# An antibody Fv against a DUF371 protein from Ignisphaera

The target was a DUF371 domain-containing protein from Ignisphaera. The site combined hydrophobic and aromatic side chains on several strands with scattered charges and neighboring helices and loops. All structures and binding effects described here came from computation, not measurement.

Target sequence: MVIISKEYLEARGHPMIRALHTTTFEITKDSDIGPRGDCIIGVKLDRGVGELDEKFKNILRKDFSIVLIALYTEDNIGDIVIATGSSKLLLSDNRRIVVRKSSFIGPETLAIRANKAARDINREFIKRIQDTSIKIYIELYAIDLEDSINPRLNMLLKLM

Starting Fv: VH: QVQLVESGGGVVQPGRSLRLSCAASGFTSDLDDDHWVRQAPGKGLEWVAVIFQILDLIRYADSVRGRFTISRDNSKNTLFLQVTSLRAEDTAVYYCAKEVMRGGELYQYWGQGTPVTVSS VL: DIQMTQSPSTLSASVGDRVTITCRASQSIYKELAWYQQKPGKAPKLLIYKASSLASGVPSRFSGSGSGTEFTLTISSLQPDDFATYYCQQQDYSYTFGQGTKVDIK

Structure prediction before any mutation:
């Protein structure tokens, strides 16, 4: 049985977005980006990872869960990231969302074993969001695969 | 101006098949969840099936699992329901419904329904 | 499957009345509940999603509350346009509807 929960979030672009970090990306409630912000791909985030709905968080705390992350602008320039959940996720930070290629988990970590970090995100999208007036739409899909084996989903996860 | 139009209903004998269609117009996005919902005469609403925008994942109600197949052709904005091994209890008006996120707002659209009658 | 039970099955009310309809799920569905209005011969119309979020274009006299297994739709001041049948729907995993509540003119 496949269980799905959706989250819809918004953030803004920023001229200092570089998106060069090789192992993570981050979206933050902060309005500015410091010199060490190579992972940041959005600012003025409306809700941090700890503020997501309980159904969504409960799905991600399962070891056979995945999250699909759609990032796009009003003119439909964007990217899709796939990552996995974990029973060890904290999902407790109220200011940030962080996605990691590694399996490291902090309070801000949404998902691990991602197929994309900041530098892997579509560069047309990154260039488009280098402006504070640009709204970034963020759609998150938490999918529990444990009791419902979908061969296409399993194959996609292996090809990442 | 958004519109959903169902078609393909009719009167059929038990054990037979129909293909229901739902043509969508006026939509600007392919990122939609599509549903079939039915209502037997004088009865309440019964959810039948969904095809999610994400990976075209599909779910069926237990009452139709194994007999009905939902699909869609996004290039033509058309949703389908193949209904097979029909029984008298499948007699209903069949609605399609589309759920759309647009500009951070949730919208839901419904067709007017297509009747299916299963009788000997 | 998650069973959804509405109460009452029918009620009679006058214009201006405060109307309350309840919906009970057989197991926790978090906030994954929608409310619909349906008039005879018409398709359903979404009123509330995620238990308490008002759908676009729906008058503010409609409100929803609850989480877990108990949910309530409230119409603060019933209008002539509100005489209809109301359904709850869980949206947690199988989109099950309640049996409906018919709101009739008193």

Antibody residues are marked HC (heavy chain) or LC (light chain), and unmarked residues belong to the target. Numbering is sequential along each chain.

At the start, CDR-H2 supplied most of the hydrophobic contact. HC F52 and HC L57 met I4, HC I54 lay against L68, Y141 and I143, and HC L55 reached the helical L153 and L156. Salt bridges joined HC D33 to K6, LC K50 to D53, and LC D92 to K55.

## HC I54→W/HC E99→Q/LC Y30→D/LC D92→L

This mutant ranked far lower than the starting design. It could not be placed reliably, so its contacts were unknown. The mutations removed the carboxylate that paired with K55 and put a new one where LC Y30 had rested against the acidic E54, either of which may have hurt.

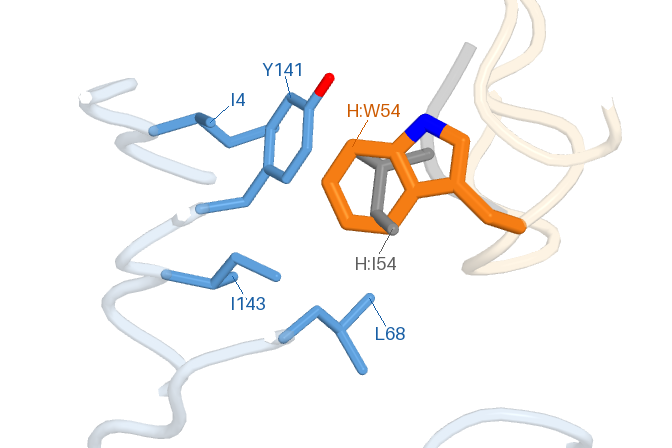
HC I54→W is shown near I4, L68, Y141 and I143, with the old side chain gray, the new one orange and target residues blue. Here and below, any dashes link polar atoms that lie close in one sampled model; only those that persist from model to model count as bonds in the text.

## HC L55→Y/HC R59→G/LC D92→P

Predicted binding was worse than at the start, and no dependable binding geometry emerged. Glycine had no side chain to replace the hydrogen bond from HC R59 to the V2 backbone, and proline could not form a salt bridge with K55.

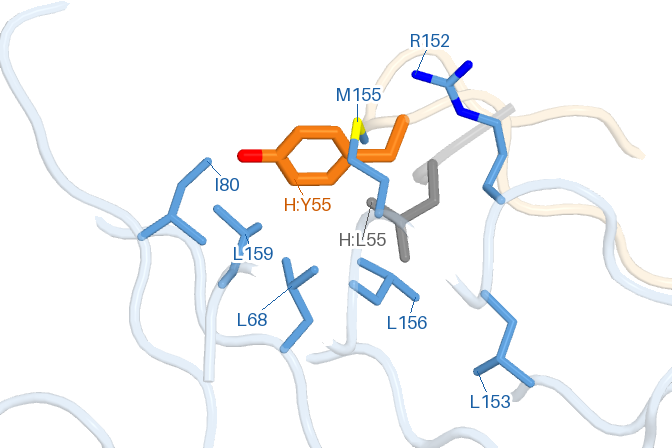
HC L55→Y is shown among L68, R152, L153 and L156.

## HC L55→F/HC G104→E/LC Y30→N

The combination ranked far worse than the start, with its position on the target uncertain. HC G104 had lain near E10, so glutamate may have brought repulsion, while asparagine offered less surface than LC Y30 for covering E54 and K55.

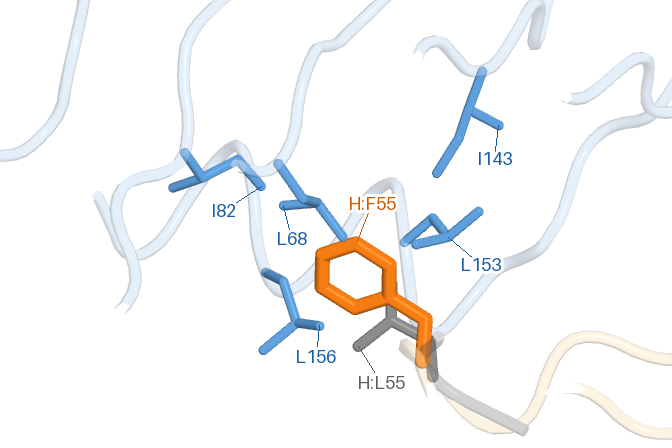
HC L55→F is overlaid on the earlier design's pose, near L68, L153 and L156.

## HC F52→N/HC L55→N/HC L57→Y/HC G103→P

These mutations were computed to be strongly unfavorable, and the starting design was kept. Although the model settled on no clear arrangement, one plausible cost was placing polar asparagines where hydrophobic side chains had covered I4, L153 and L156.

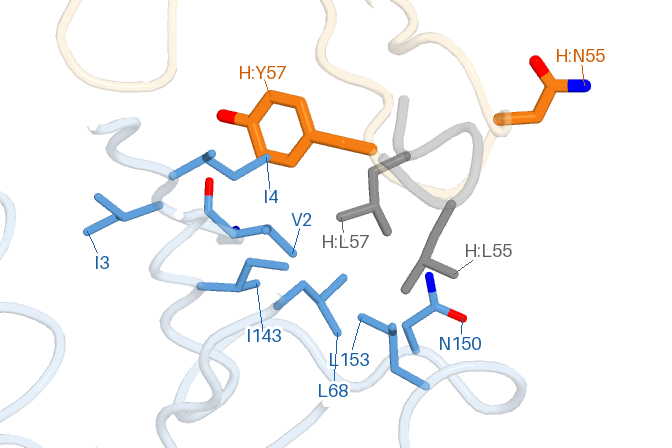
HC L57→Y/HC L55→N is overlaid on the earlier design's pose, beside V2, I4, N150 and L153.

## HC D33→E/LC D92→S

This pair ranked higher than the start and was carried forward. The longer HC E33 kept the salt bridge to K6, and HC E99 now paired with that lysine too. LC S92 retained the backbone hydrogen bond to K55 and replaced the salt bridge with a neutral hydrogen bond.

HC L31 took over from HC Q53 against Y141, and HC M101 reached E139. Better charge pairing around K6 may have helped, but neither mutation was tested alone.

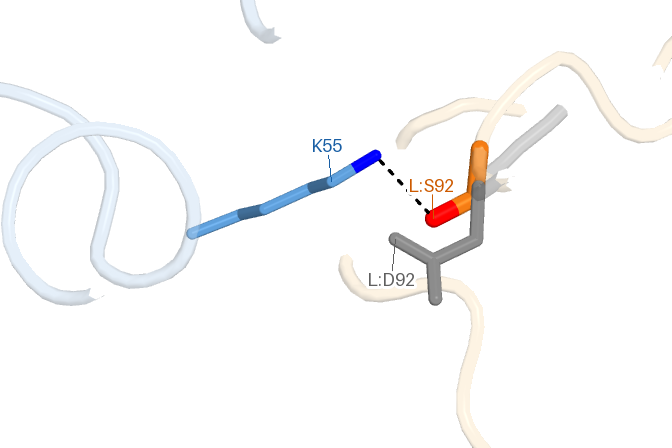
LC D92→S is shown beside K55.

## HC F52→W/HC G103→R

The mutant ranked about level with the best design so far and was not kept. HC W52 covered I4 as phenylalanine had. Where glycine had only grazed Y137, HC R103 lay against Y137 and E74 and hydrogen-bonded to the E74 backbone. The added contacts brought no evident net benefit.

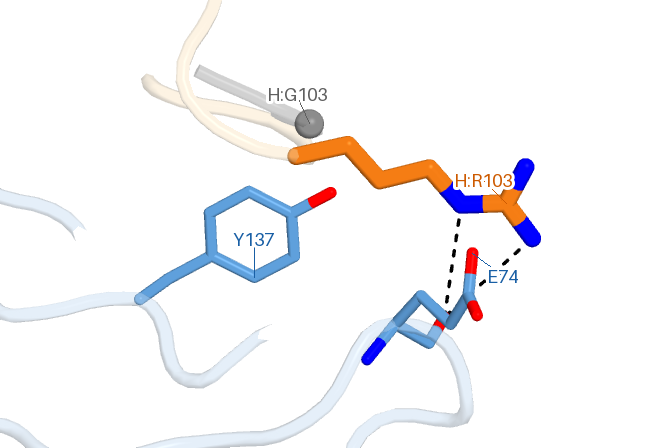
HC G103→R is shown with E74 and Y137.

## HC D30→F/HC L31→I/HC E99→S/HC G103→F

Together these mutations were predicted to stabilize the complex, and all were carried forward. HC F30 reached the hydrophobic I80, where aspartate had made no lasting contact, and HC I31 stayed on Y141. HC F103 settled against Y72, E74 and Y137, with a backbone hydrogen bond to Y72.

HC S99 gave up a salt bridge to K6. The new nonpolar contacts in two loops probably outweighed that loss.

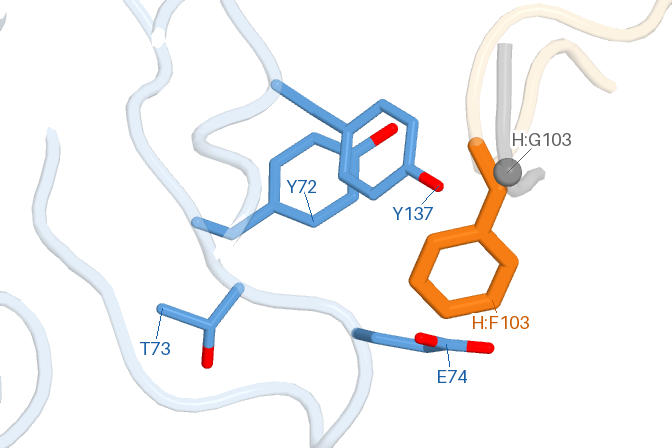
HC G103→F is shown with Y72, T73, E74 and Y137.

## HC F30→E/HC I31→L/HC I54→P/HC F103→R

This mutant ranked lower than the best design so far. HC E30 lost the contact with I80, and HC P54 only brushed L68 and R152. HC L31 still met Y141, and HC R103 preserved the phenylalanine's contacts while adding hydrogen bonds. Uncovering I80 or constraining CDR-H2 with proline may therefore have been the larger cost.

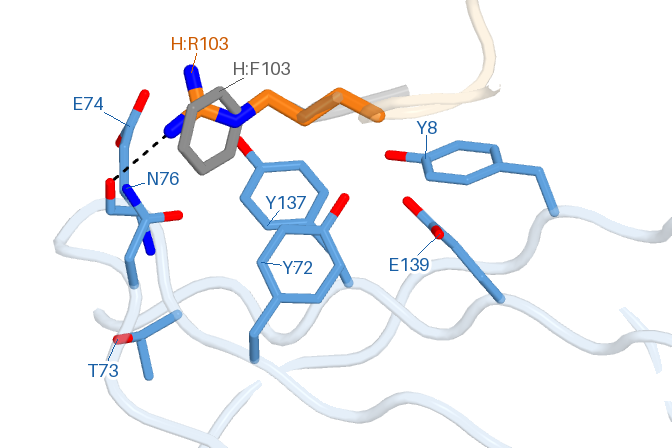
HC F103→R is shown among Y72, E74, Y137 and E139.

## HC F103→G/LC E32→D/LC S92→D

Binding was predicted to be far worse. Glycine at HC 103 made a backbone hydrogen bond to Y137 but surrendered the packing against Y72, E74 and Y137. Both LC aspartates formed salt bridges with K55, while LC Y30 lost hold of E54 and N58. Charge pairing at K55 apparently could not make up for these losses.

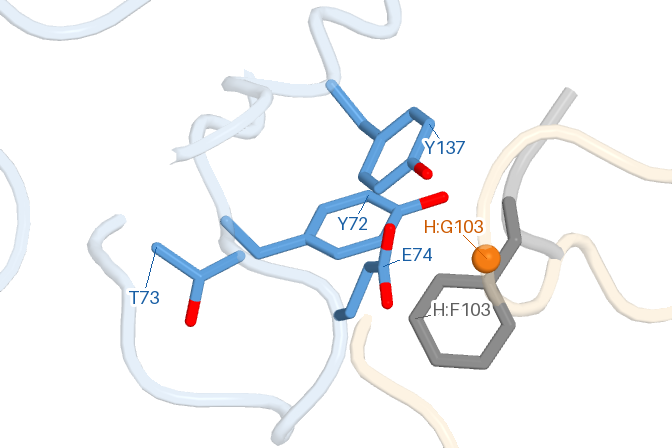
HC F103→G is shown beside Y72, E74 and Y137.

## HC I54→W/HC M101→F/HC F103→Y

The ranking was essentially unchanged, and the mutations were not retained. HC F101 stayed on Y8, and HC Y103 reproduced the phenylalanine's contacts. HC W54 left L68 and I143 and only skimmed L156, suggesting that the isoleucine's packing was dispensable here or was compensated by the other changes.

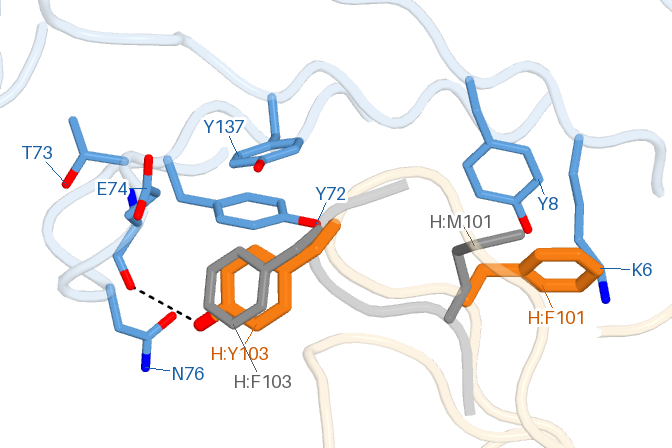
HC F103→Y/HC M101→F is shown with Y8, Y72, E74 and Y137.

## HC R102→N/LC S92→Y

This pair was predicted to destabilize the complex greatly. HC R102 had lain along Y72 and hydrogen-bonded to N76, whereas the shorter asparagine held neither. LC Y92 kept the backbone hydrogen bond to K55 and leaned against that lysine. Losing the arginine's reach was the more visible explanation, though a penalty from the bulky tyrosine could not be excluded.

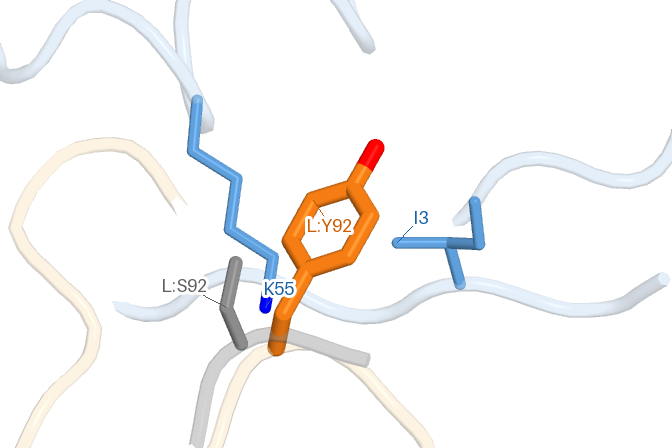
LC S92→Y is shown near I3 and K55.

## HC D56→Q/HC L57→F/HC R102→M/LC K50→N

The mutant ranked far below the best design so far. LC N50 lost both the salt bridge to D53 and the hydrogen bond to the K6 backbone. HC M102 lost the bond to N76 and scarcely reached Y72. HC F57 exchanged I4 for L145 and L153, while HC 56 made no stable contact before or after. The missing polar interactions of the two basic residues were a likely cost.

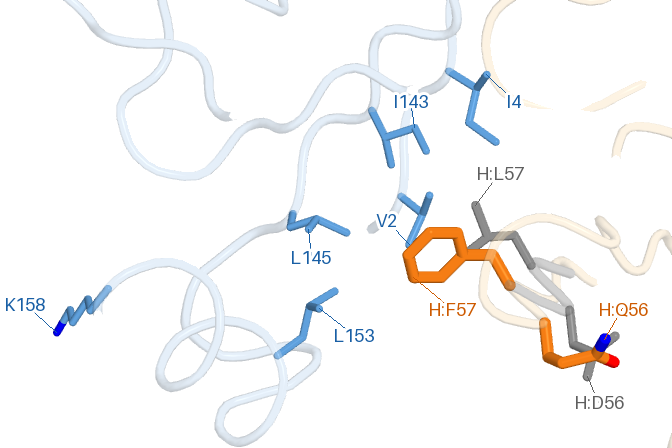
HC L57→F/HC D56→Q is shown with V2, I4, I143, L145 and L153.

## HC L55→W/HC R102→F/HC F103→W

These aromatic substitutions were computed to be highly unfavorable. No trustworthy placement was available to explain the result. Phenylalanine could not have kept the side-chain hydrogen bond from HC R102 to N76, but the roles of the tryptophans remained unresolved.

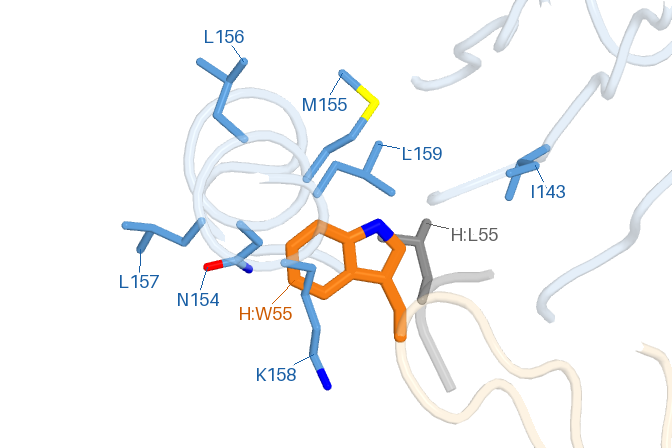
HC L55→W is overlaid on the earlier design's pose, near I143, M155, L156 and L159.

## HC L55→V/HC R102→L/HC F103→W/LC S92→Q

The combination ranked far worse. HC V55 gained packing against L68, L153 and L156, HC W103 bonded to the E74 backbone, and LC Q92 engaged K55 through its side chain. However, HC L102 lost N76 and made only glancing contact with Y72 and E139, and LC Y30 released E54 and N58.

Every mutant that replaced HC R102 had fared much worse. This suggested that the arginine mattered, although it was never changed alone.

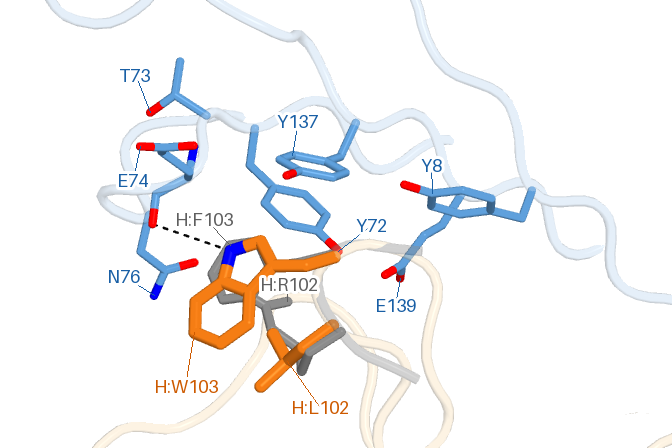
HC F103→W/HC R102→L is shown among Y72, E74, N76, Y137 and E139.

## HC I31→K/HC S99→E/HC F103→L

This mutant was predicted to bind better and became the best design so far. HC K31 kept the contact with Y141 and added a salt bridge to E139. Lysine suits such a spot because its methylene groups can rest on a ring while its charged tip meets a carboxylate.

HC E99 restored its salt bridge to K6, and HC L103 kept the phenylalanine's contacts without an aromatic ring. HC L55 also gained a backbone hydrogen bond to N150. The added charge pairs plausibly drove the gain, though their shares could not be separated.

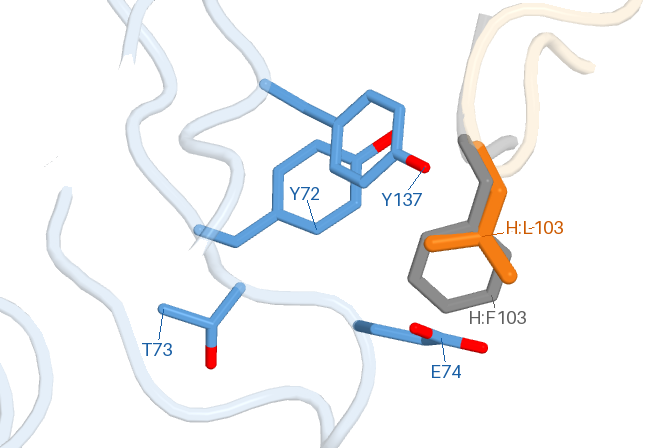
HC F103→L is shown with Y72, T73, E74 and Y137.

## HC K31→F/HC F52→W/HC L103→R

The mutant ranked worse than the best design so far. HC F31 spread across L68, A70, I80 and Y141 but forfeited the salt bridge to E139. HC R103 gained a bond to the E74 backbone and stopped packing against Y72. HC W52 remained on I4, while HC L57 lost that contact and HC L55 lost its bond to N150. Broader hydrophobic coverage at HC 31 seemingly did not repay these losses.

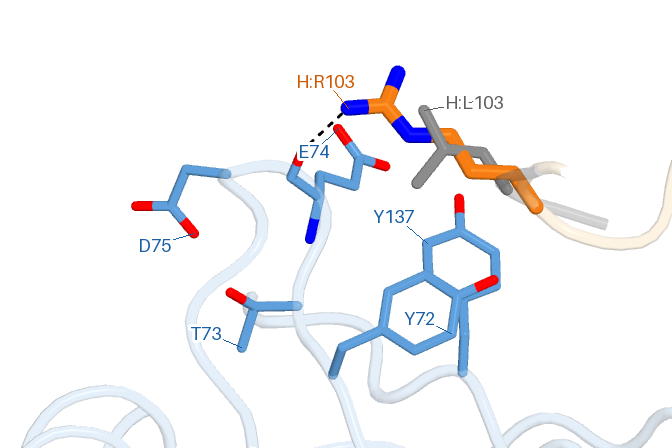
HC L103→R is shown near Y72, E74, D75 and Y137.

## HC K31→F/HC F52→W/HC D56→G/HC L103→R

These mutations were computed to be unfavorable relative to the best design so far. HC F31 again traded E139 for hydrophobic contacts, and HC W52 stayed on I4 as HC L57 left it. Glycine removed the salt bridge that HC D56 had by now formed with R152, and HC R103 lost both packing and backbone bonding to Y72. Since the other mutations had already ranked lower without the glycine, its own effect was unclear.

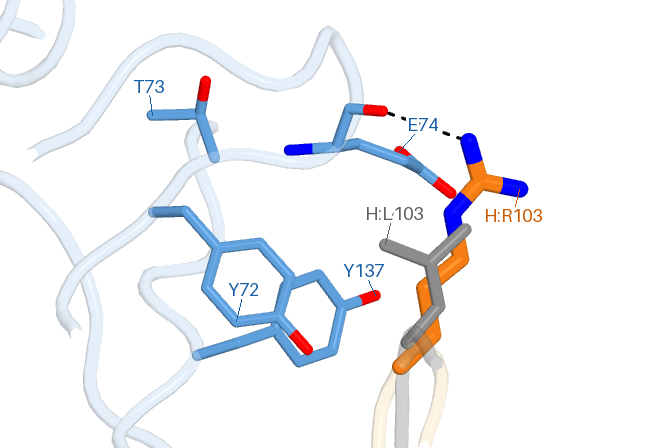
HC L103→R is shown beside Y72, T73, E74 and Y137.

## The final design

The best design overall came from the HC I31→K/HC S99→E/HC F103→L mutant. It ranked far higher than the start, and its interface was predicted with confidence. Its net changes were HC D30→F/HC L31→K/HC D33→E/HC G103→L/LC D92→S, with HC 99 back at its original glutamate.

Final Fv: VH: QVQLVESGGGVVQPGRSLRLSCAASGFTSFKDEDHWVRQAPGKGLEWVAVIFQILDLIRYADSVRGRFTISRDNSKNTLFLQVTSLRAEDTAVYYCAKEVMRLGELYQYWGQGTPVTVSS VL: DIQMTQSPSTLSASVGDRVTITCRASQSIYKELAWYQQKPGKAPKLLIYKASSLASGVPSRFSGSGSGTEFTLTISSLQPDDFATYYCQQQSYSYTFGQGTKVDIK

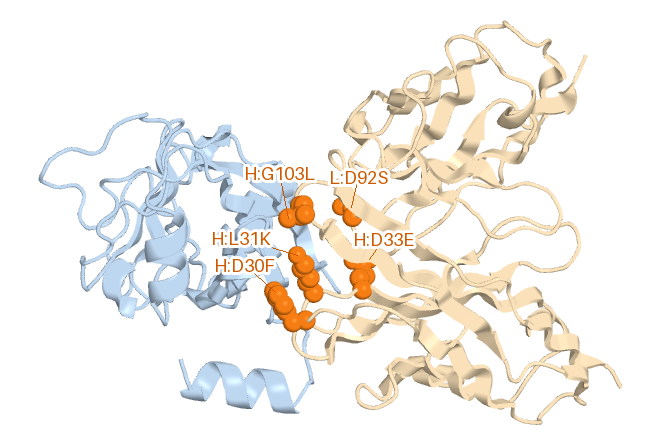
The whole final complex is shown with the target pale blue, the antibody pale orange and the side chains that differ from the start as orange spheres.

## What the predictions favored

The predictions favored hydrophobic coverage of the target's strands. HC F52, HC I54 and HC L57 together covered I4, L68, Y141 and I143, with HC F30 on I80, HC M101 on Y8, and HC L55 extending to the helical L153 and L156. At HC 103, leucine, phenylalanine and tyrosine all spanned Y72, E74 and Y137 while keeping a backbone hydrogen bond to Y72.

Around this surface they favored complementary charges: glutamates at HC 33 and HC 99 for K6, lysine at HC 31 for E139, aspartate at HC 56 for R152, and lysine at LC 50 for D53. Near K55, the preferred designs had tyrosine at LC 30 and a small, polar serine at LC 92. Arginine at HC 102 also appeared worth keeping, although its earlier contacts with Y72 and N76 were not among those of the final model.

The changes to avoid, judged from mutations made in groups, were replacing HC R102 or LC Y30, returning HC 103 to glycine, and putting asparagine or proline into the hydrophobic positions of CDR-H2. Every mutant with an aromatic residue at HC 55 also ranked lower and lacked a reliable placement. Extra contacts alone did not ensure better predicted binding, as no mutant with arginine or tryptophan at HC 103 improved on its parent despite an added hydrogen bond to E74.